The target is the bacterial beta sliding clamp, the ring that holds DNA polymerase on DNA. The site spans the strand near the end of its chain, along with neighbouring helices and loops.

Target sequence: MKIQGDYFEMVFPRPDYEFPDYRRILPTSFKTILEVNREELLETVNRSLGADKVRLTREDGVLSITGKIGEGNFTHKVNVAGEGEMKATYNPKFLRDALIAMDSELVTIGFVETNSPLQMTPEDGEGEKYLVMPIRDI

Starting design, an 82-residue minibinder: QVLYSDDHAFLLIITEDGVSAQVDDDGERIEFDEATVIAENVLENVNEDEGASLEIKVEDGINRLTFRKGDDVYVFEYPLNQ

A model of the two together, with the target as the first chain:
Amino acid sequence: MKIQGDYFEMVFPRPDYEFPDYRRILPTSFKTILEVNREELLETVNRSLGADKVRLTREDGVLSITGKIGEGNFTHKVNVAGEGEMKATYNPKFLRDALIAMDSELVTIGFVETNSPLQMTPEDGEGEKYLVMPIRDI
Amino acid sequence: QVLYSDDHAFLLIITEDGVSAQVDDDGERIEFDEATVIAENVLENVNEDEGASLEIKVEDGINRLTFRKGDDVYVFEYPLNQ
């Protein structure tokens, strides 16, 4: 416990000791914010797991998941609400694992840019943030 | 061995209590509930039982995440969004 009236406070590294601030790796603004049914998105991602990577594209109000299995290409679409365009490439297994870890009905997707982390947040969670690092599209 | 994001993505889960990471796609998640400010711009998170660490460094407007487990090192860099 802190002892008052002397310099025992120097024994506790409090003045310059900081708890980690993970917020500095979180986006502070988003180009695109979408809302999606978690189970519907998860089902769509599950149908995409045969691909090593998938491209998520939101254009003309539609979220599309595109990938390749062998020589075949697939496109799956899922209903989303919200605003903004997006285009990025992800490992579908990490999308799956993030969605499985939630138990909410809705998920908010925050997108900044193609090579920045994708943020997913469960509607009724305890403030947890899921950051999926994209596969760089170079 | 250093693996960059163009070959290997990873997942972070961030709560008010800490960060968890997953770098392989078989579903194992590593929790980091011990963290040390190494320098003004460097935070290191360690899980000694798993032999893993996550370094978060901010330099010149770039976030750099370095995940280490065993002999593998995964690095992901992206612009600071503020």

All structures and binding effects here are computed, not measured. Each design makes one or two swaps in the parent sequence, the best binder up to that point, and is compared with it.

Is L11N predicted to mature affinity? Result: no, it erodes affinity sharply. Leu11, in the binder's first strand, rests against the target's Phe94, Asp97, Ala98 and Tyr130. Asn11 keeps only Phe94 and adds Val132 as the binder shifts. A polar amide probably suits this largely hydrophobic patch poorly.

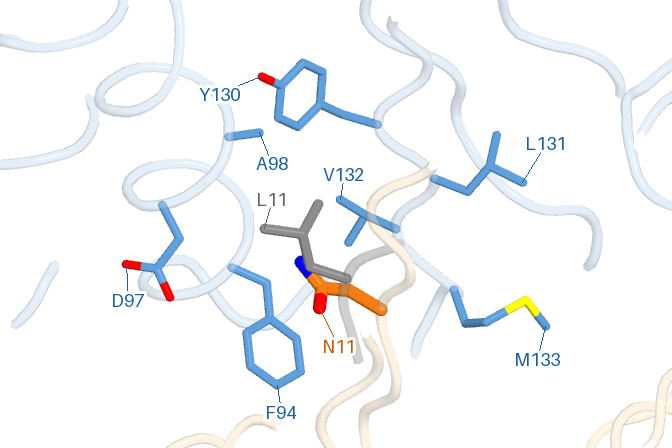
L11N near the target's Phe94 and Tyr130, with the old side chain gray, the new one orange and target residues blue. Only one of the repeated predictions is pictured each time, with dashes for its possible hydrogen bonds; the text goes by what most predictions agree on, which may be fewer bonds.

Which way, if any, does I14G move predicted binding? Result: steeply downward. The binder's Ile14 nestles among the target's Tyr22, Ile25, Leu26 and Leu131, and its backbone hydrogen-bonds to target Lys129. With glycine, no reliable binding mode emerges, plausibly because the hydrophobic side chain is gone and the strand is floppier.

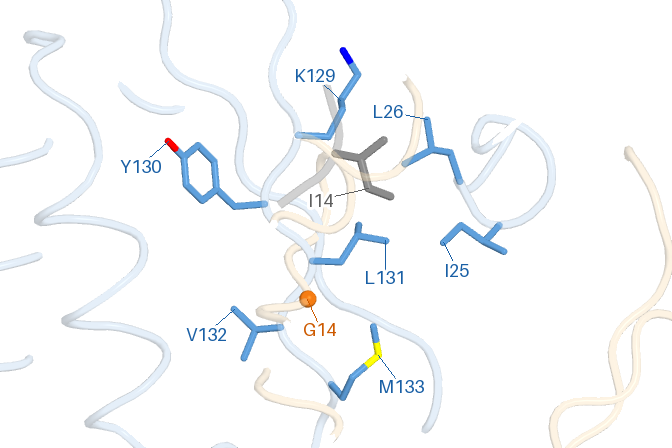
I14G laid onto the parent's pose, near the target's Ile25, Leu26 and Leu131.

Is E40K modelled as tighter or looser than the parent sequence? Result: much looser. Glu40, in a binder loop, only grazes the target's Arg24, yet the lysine design has no dependable placement. Repulsion from that arginine is possible, though so light a contact hardly explains the drop.

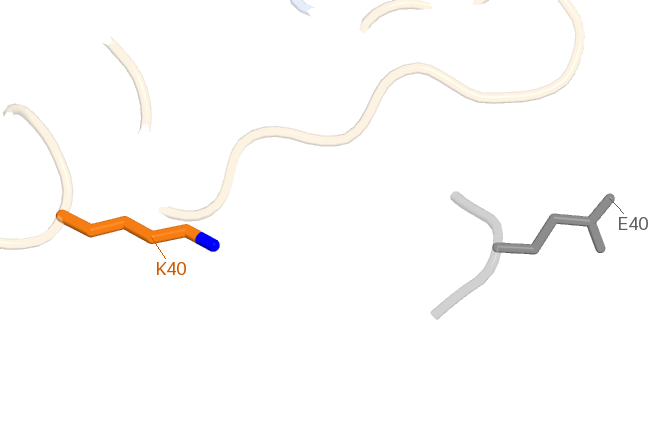
E40K laid onto the parent's pose, with no target residue close enough to draw.

Would D24S/E40R count as a predicted affinity gain? Result: no, it is a large loss. The binder's Asp24 and Glu40 just brush the target's Phe94 and Arg24, respectively, and the new complex is too uncertain to interpret. A positive charge at binder position 40 is again a suspect, but Ser24 may contribute.

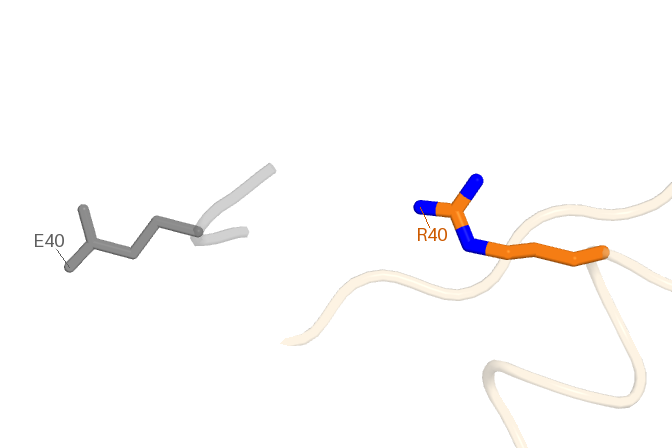
E40R laid onto the parent's pose, with no target residue in drawing range.

Where does L65V/F76L take computed binding? Result: far downward, with no trustworthy pose. In the parent, Leu65 meets the target's Ile25, and Phe76 covers the target's Pro117, Met133 and Pro134. Shrinking both may leave this hydrophobic surface underfilled.

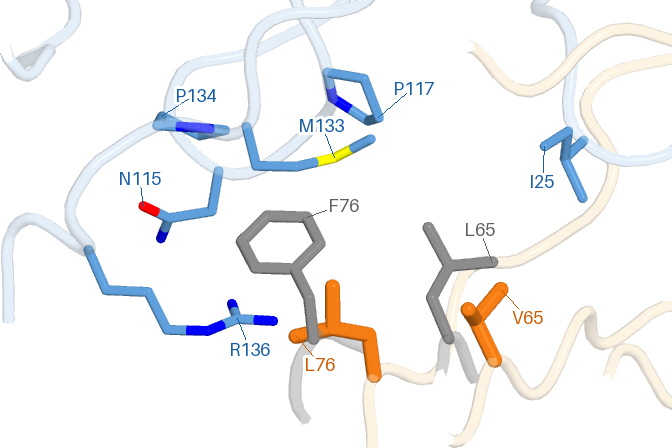
L65V/F76L laid onto the parent's pose, beside the target's Ile25, Pro117 and Met133.

Should Q22T/E34F bind more tightly or more loosely? Result: more tightly, by prediction, and it becomes the parent sequence. The binder's Thr22 stays on target Phe94 but lacks the glutamine's hydrogen bond to target Asp97. Binder position 34 makes no lasting contact before or after. The pose shifts, settling binder Asp24 onto Phe94, but the gain cannot be assigned to either swap.

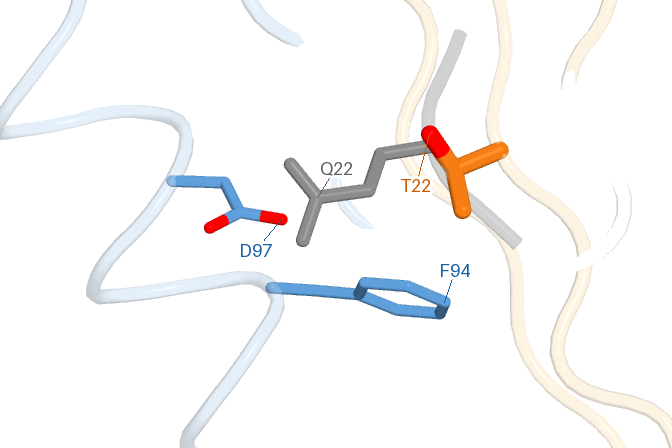
Q22T beside the target's Phe94 and Asp97.

Does D17K improve modelled affinity? Result: no, it stays about flat. Neither aspartate nor lysine in this binder loop holds a steady contact with the target, which may be why the charge reversal is tolerated.

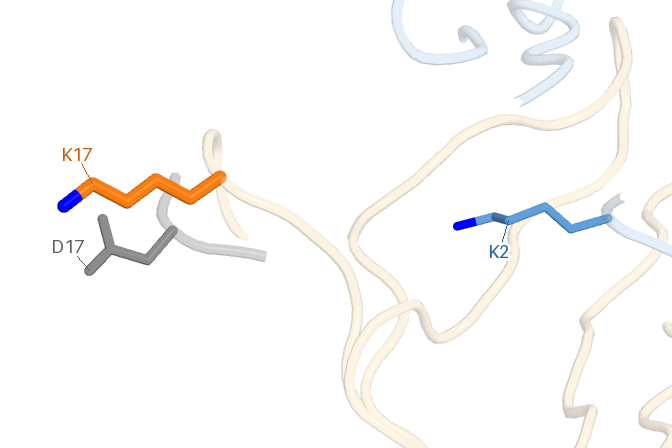
D17K with the target's Lys2.

In which direction, if any, is E77K/P79A expected to move binding? Result: downward. Binder position 77 skims the target's Met133 either way, while Ala79 gains a backbone hydrogen bond to target Ser116, which proline only brushed. However, binder Asn81 loses its contact with target Pro27 and hydrogen bonds to Thr28, perhaps outweighing the new bond.

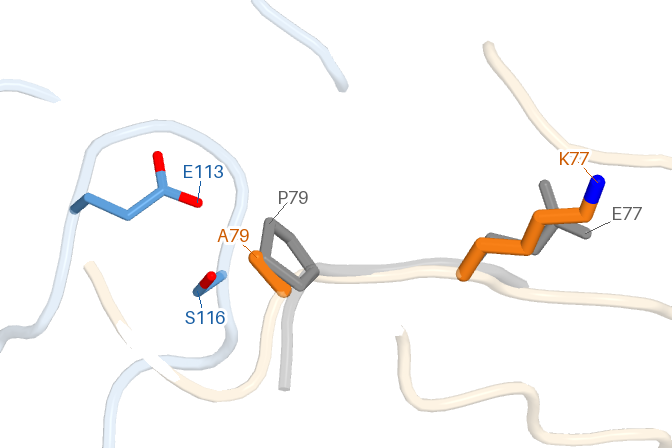
E77K/P79A near the target's Glu113 and Ser116.

Against the parent sequence, is F10L/V19I tighter or looser in the model? Result: neither, they roughly match. Like phenylalanine, the binder's Leu10 lies against target Met133 and pairs with its backbone, a bond that needs no aromatic ring. Binder Ile19 gives up valine's contact with target Tyr22 at no evident net cost.

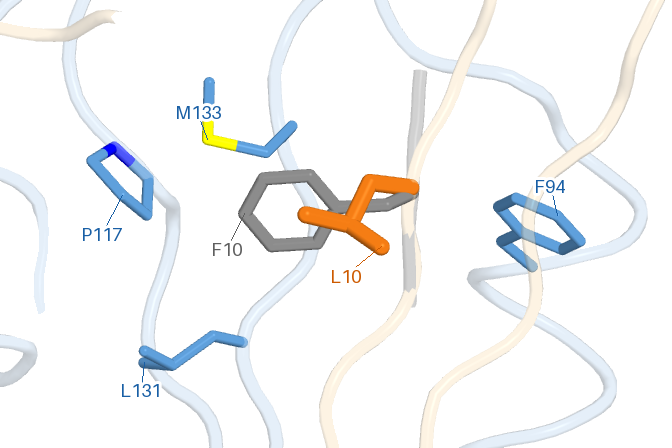
F10L beside the target's Met133 and Leu131.

Is V19I/E40T an affinity-maturing change in the prediction? Result: no, affinity holds about level. This time the binder's Ile19 stays on target Tyr22, while Thr40 only grazes the target's Phe19, where glutamate had rested. Binder position 40 apparently does not require a negative charge.

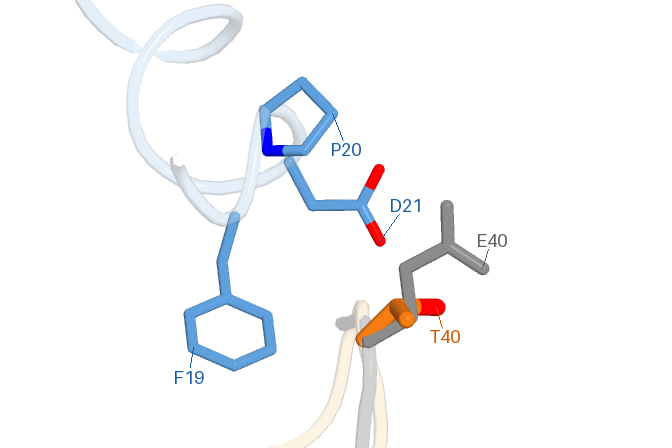
E40T near the target's Phe19, Pro20 and Asp21.

How does computed binding respond to E40W/N41K? Result: it falls sharply. The binder's Trp40 lands on target Phe12 instead of Phe19, and Lys41 loses asparagine's faint touch on target Asp21. Extra bulk or positive charge may displace this loop from its usual patch.

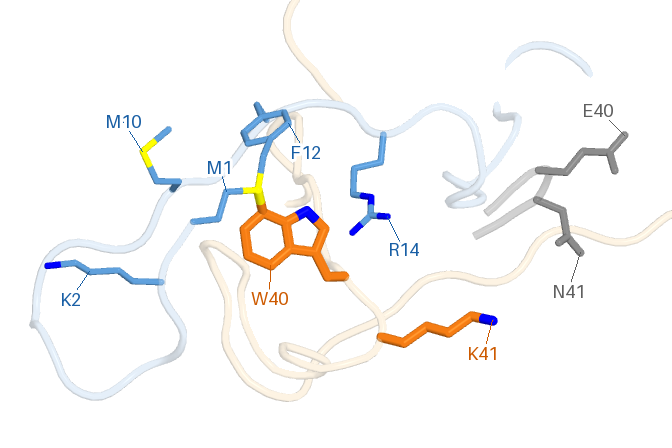
E40W/N41K near the target's Met10 and Phe12, with the old binder laid onto the new pose.

Is V37E/L43F predicted to be a tighter or a looser binder? Result: tighter, and both swaps carry forward. The binder's Val37 sat on target Phe19; in a shifted pose, Glu37 meets target Pro20 and forms a salt bridge with Arg24. Binder Phe43 keeps leucine's contact with target Tyr22 and also reaches Ile25. Charge pairing and broader hydrophobic coverage could each help.

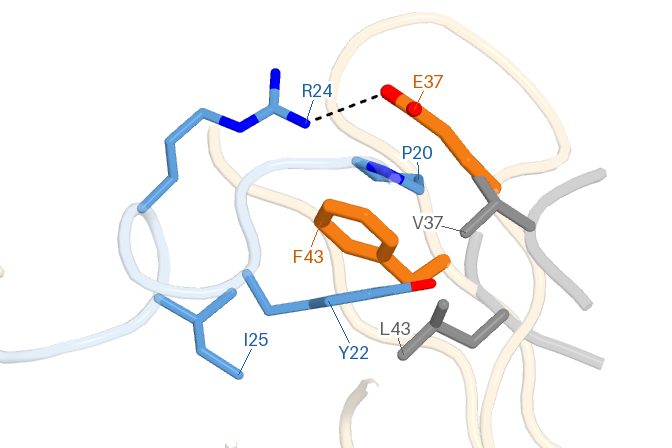
V37E/L43F by the target's Tyr22, Arg24 and Ile25, with the old binder laid onto the new pose.

Does N63L mature affinity in the model? Result: yes, and it joins the parent sequence. Asn63, in the binder's seventh strand, touches the target's Ile25, whereas leucine spans both Ile25 and Met133. Binder Leu80 also settles onto target Pro27. A nonpolar side chain likely fits better between the isoleucine and methionine.

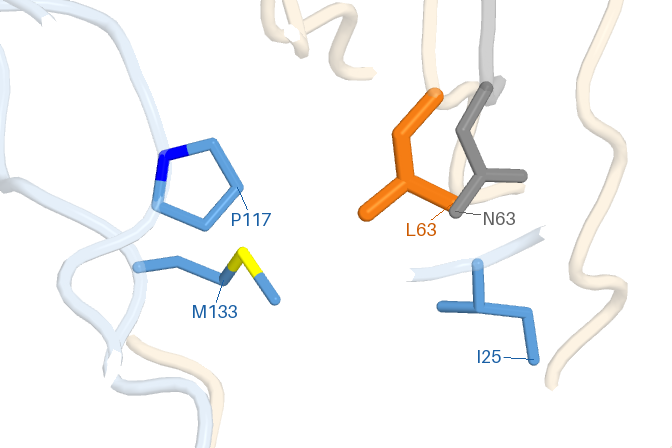
N63L among the target's Ile25, Pro117 and Met133.

Which way, if any, does L63E push predicted binding? Result: downward. The binder's Glu63 retains target Ile25 but loses Met133, leaving the same single partner that asparagine had. A charged group is probably costly in these oily surroundings.

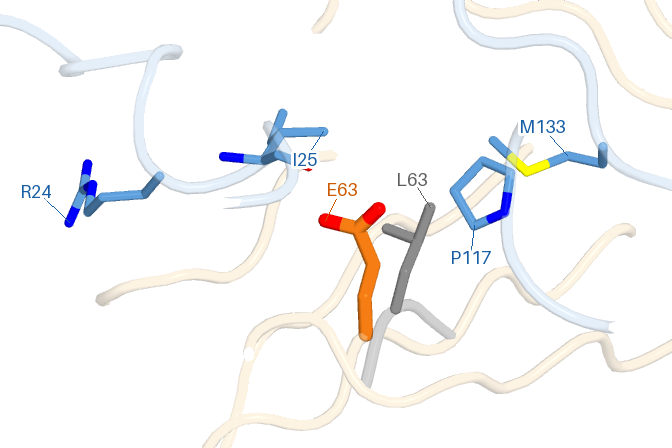
L63E near the target's Arg24, Ile25 and Met133.

Does L11D/I14V come out tighter or looser than the parent sequence? Result: looser, as modelled. The binder's Val14 preserves isoleucine's contacts and backbone bond. Binder Asp11 still touches target Phe94 but brings a negative charge close to target Asp97. That makes the aspartate the likelier cause, although the swaps are not separated.

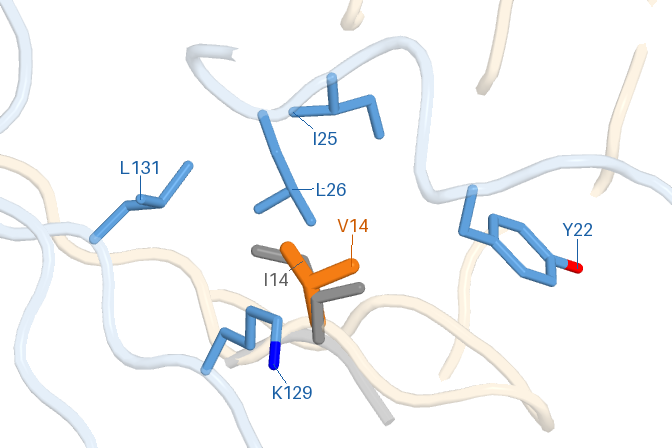
I14V among the target's Tyr22, Leu26 and Leu131.

Would D24N/I56L raise computed affinity? Result: no, it is essentially unchanged. The binder's Asn24 stays on target Phe94 but drops aspartate's hydrogen bond to Asn91, and Leu56 loosens its hold on target Ile25. Binder Ile14 now reaches Ile25, which may compensate.

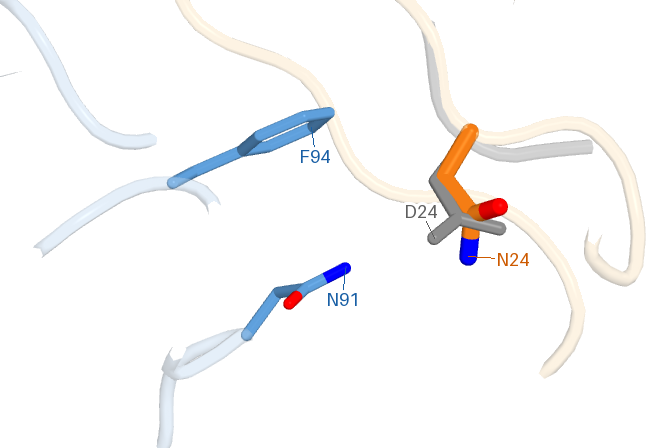
D24N beside the target's Asn91 and Phe94.

In what direction, if any, does L11F/T22Q move modelled binding? Result: it stays about where it was. The binder's Leu11 by now rests only on target Phe94, while Phe11 adds Asp97, Ala98, Tyr130 and Val132. The restored binder Gln22 lies on Phe94, as threonine did. The wider contact brings no net predicted gain.

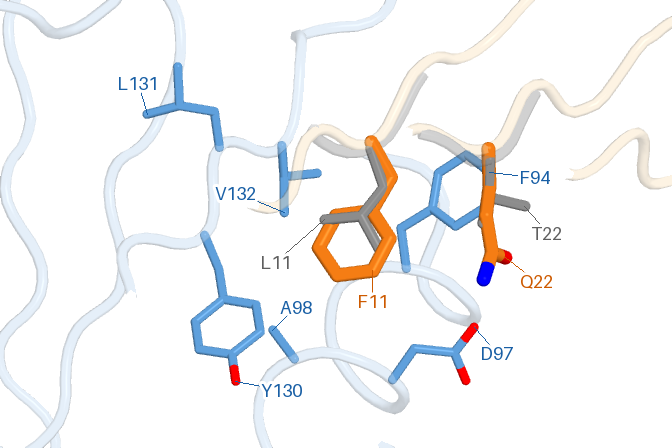
L11F/T22Q near the target's Phe94, Asp97 and Tyr130.

The best design overall carries Q22T/E34F/V37E/L43F/N63L. It is predicted to bind far better than the start, with a confidently modelled interface.

Final sequence: QVLYSDDHAFLLIITEDGVSATVDDDGERIEFDFATEIAENVFENVNEDEGASLEIKVEDGILRLTFRKGDDVYVFEYPLNQ

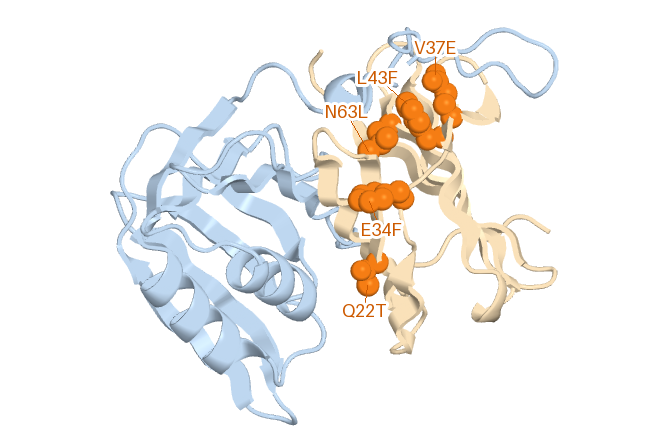
The final complex, with the target pale blue, the binder pale orange and side chains that differ from the start as orange spheres.

The predictions favor a binder whose first strand pairs with the target's, through backbone bonds from binder positions 10, 12 and 14 to Met133, Leu131 and Lys129. That strand does best with hydrophobic side chains: leucine or phenylalanine at 11, facing target Phe94, and isoleucine at 14, against target Tyr22, Leu26 and Leu131.

Alongside it, they favor nonpolar cover over the target's Tyr22, Ile25 and Met133. Leucine at binder position 63 has the clearest support, while Phe43 and Glu37 are supported only as a pair, and the glutamate's salt bridge does not persist in the final model. The binder's tail adds hydrogen bonds to the target's Thr28 and Ser29 through Asn81.

In the binder, the predictions argue against polar or charged residues at 11 and 63, glycine at 14, and shrinking 65 and 76 together. Every design that adds a positive charge at 40 or 41 also fares far worse, though the contacts do not settle why.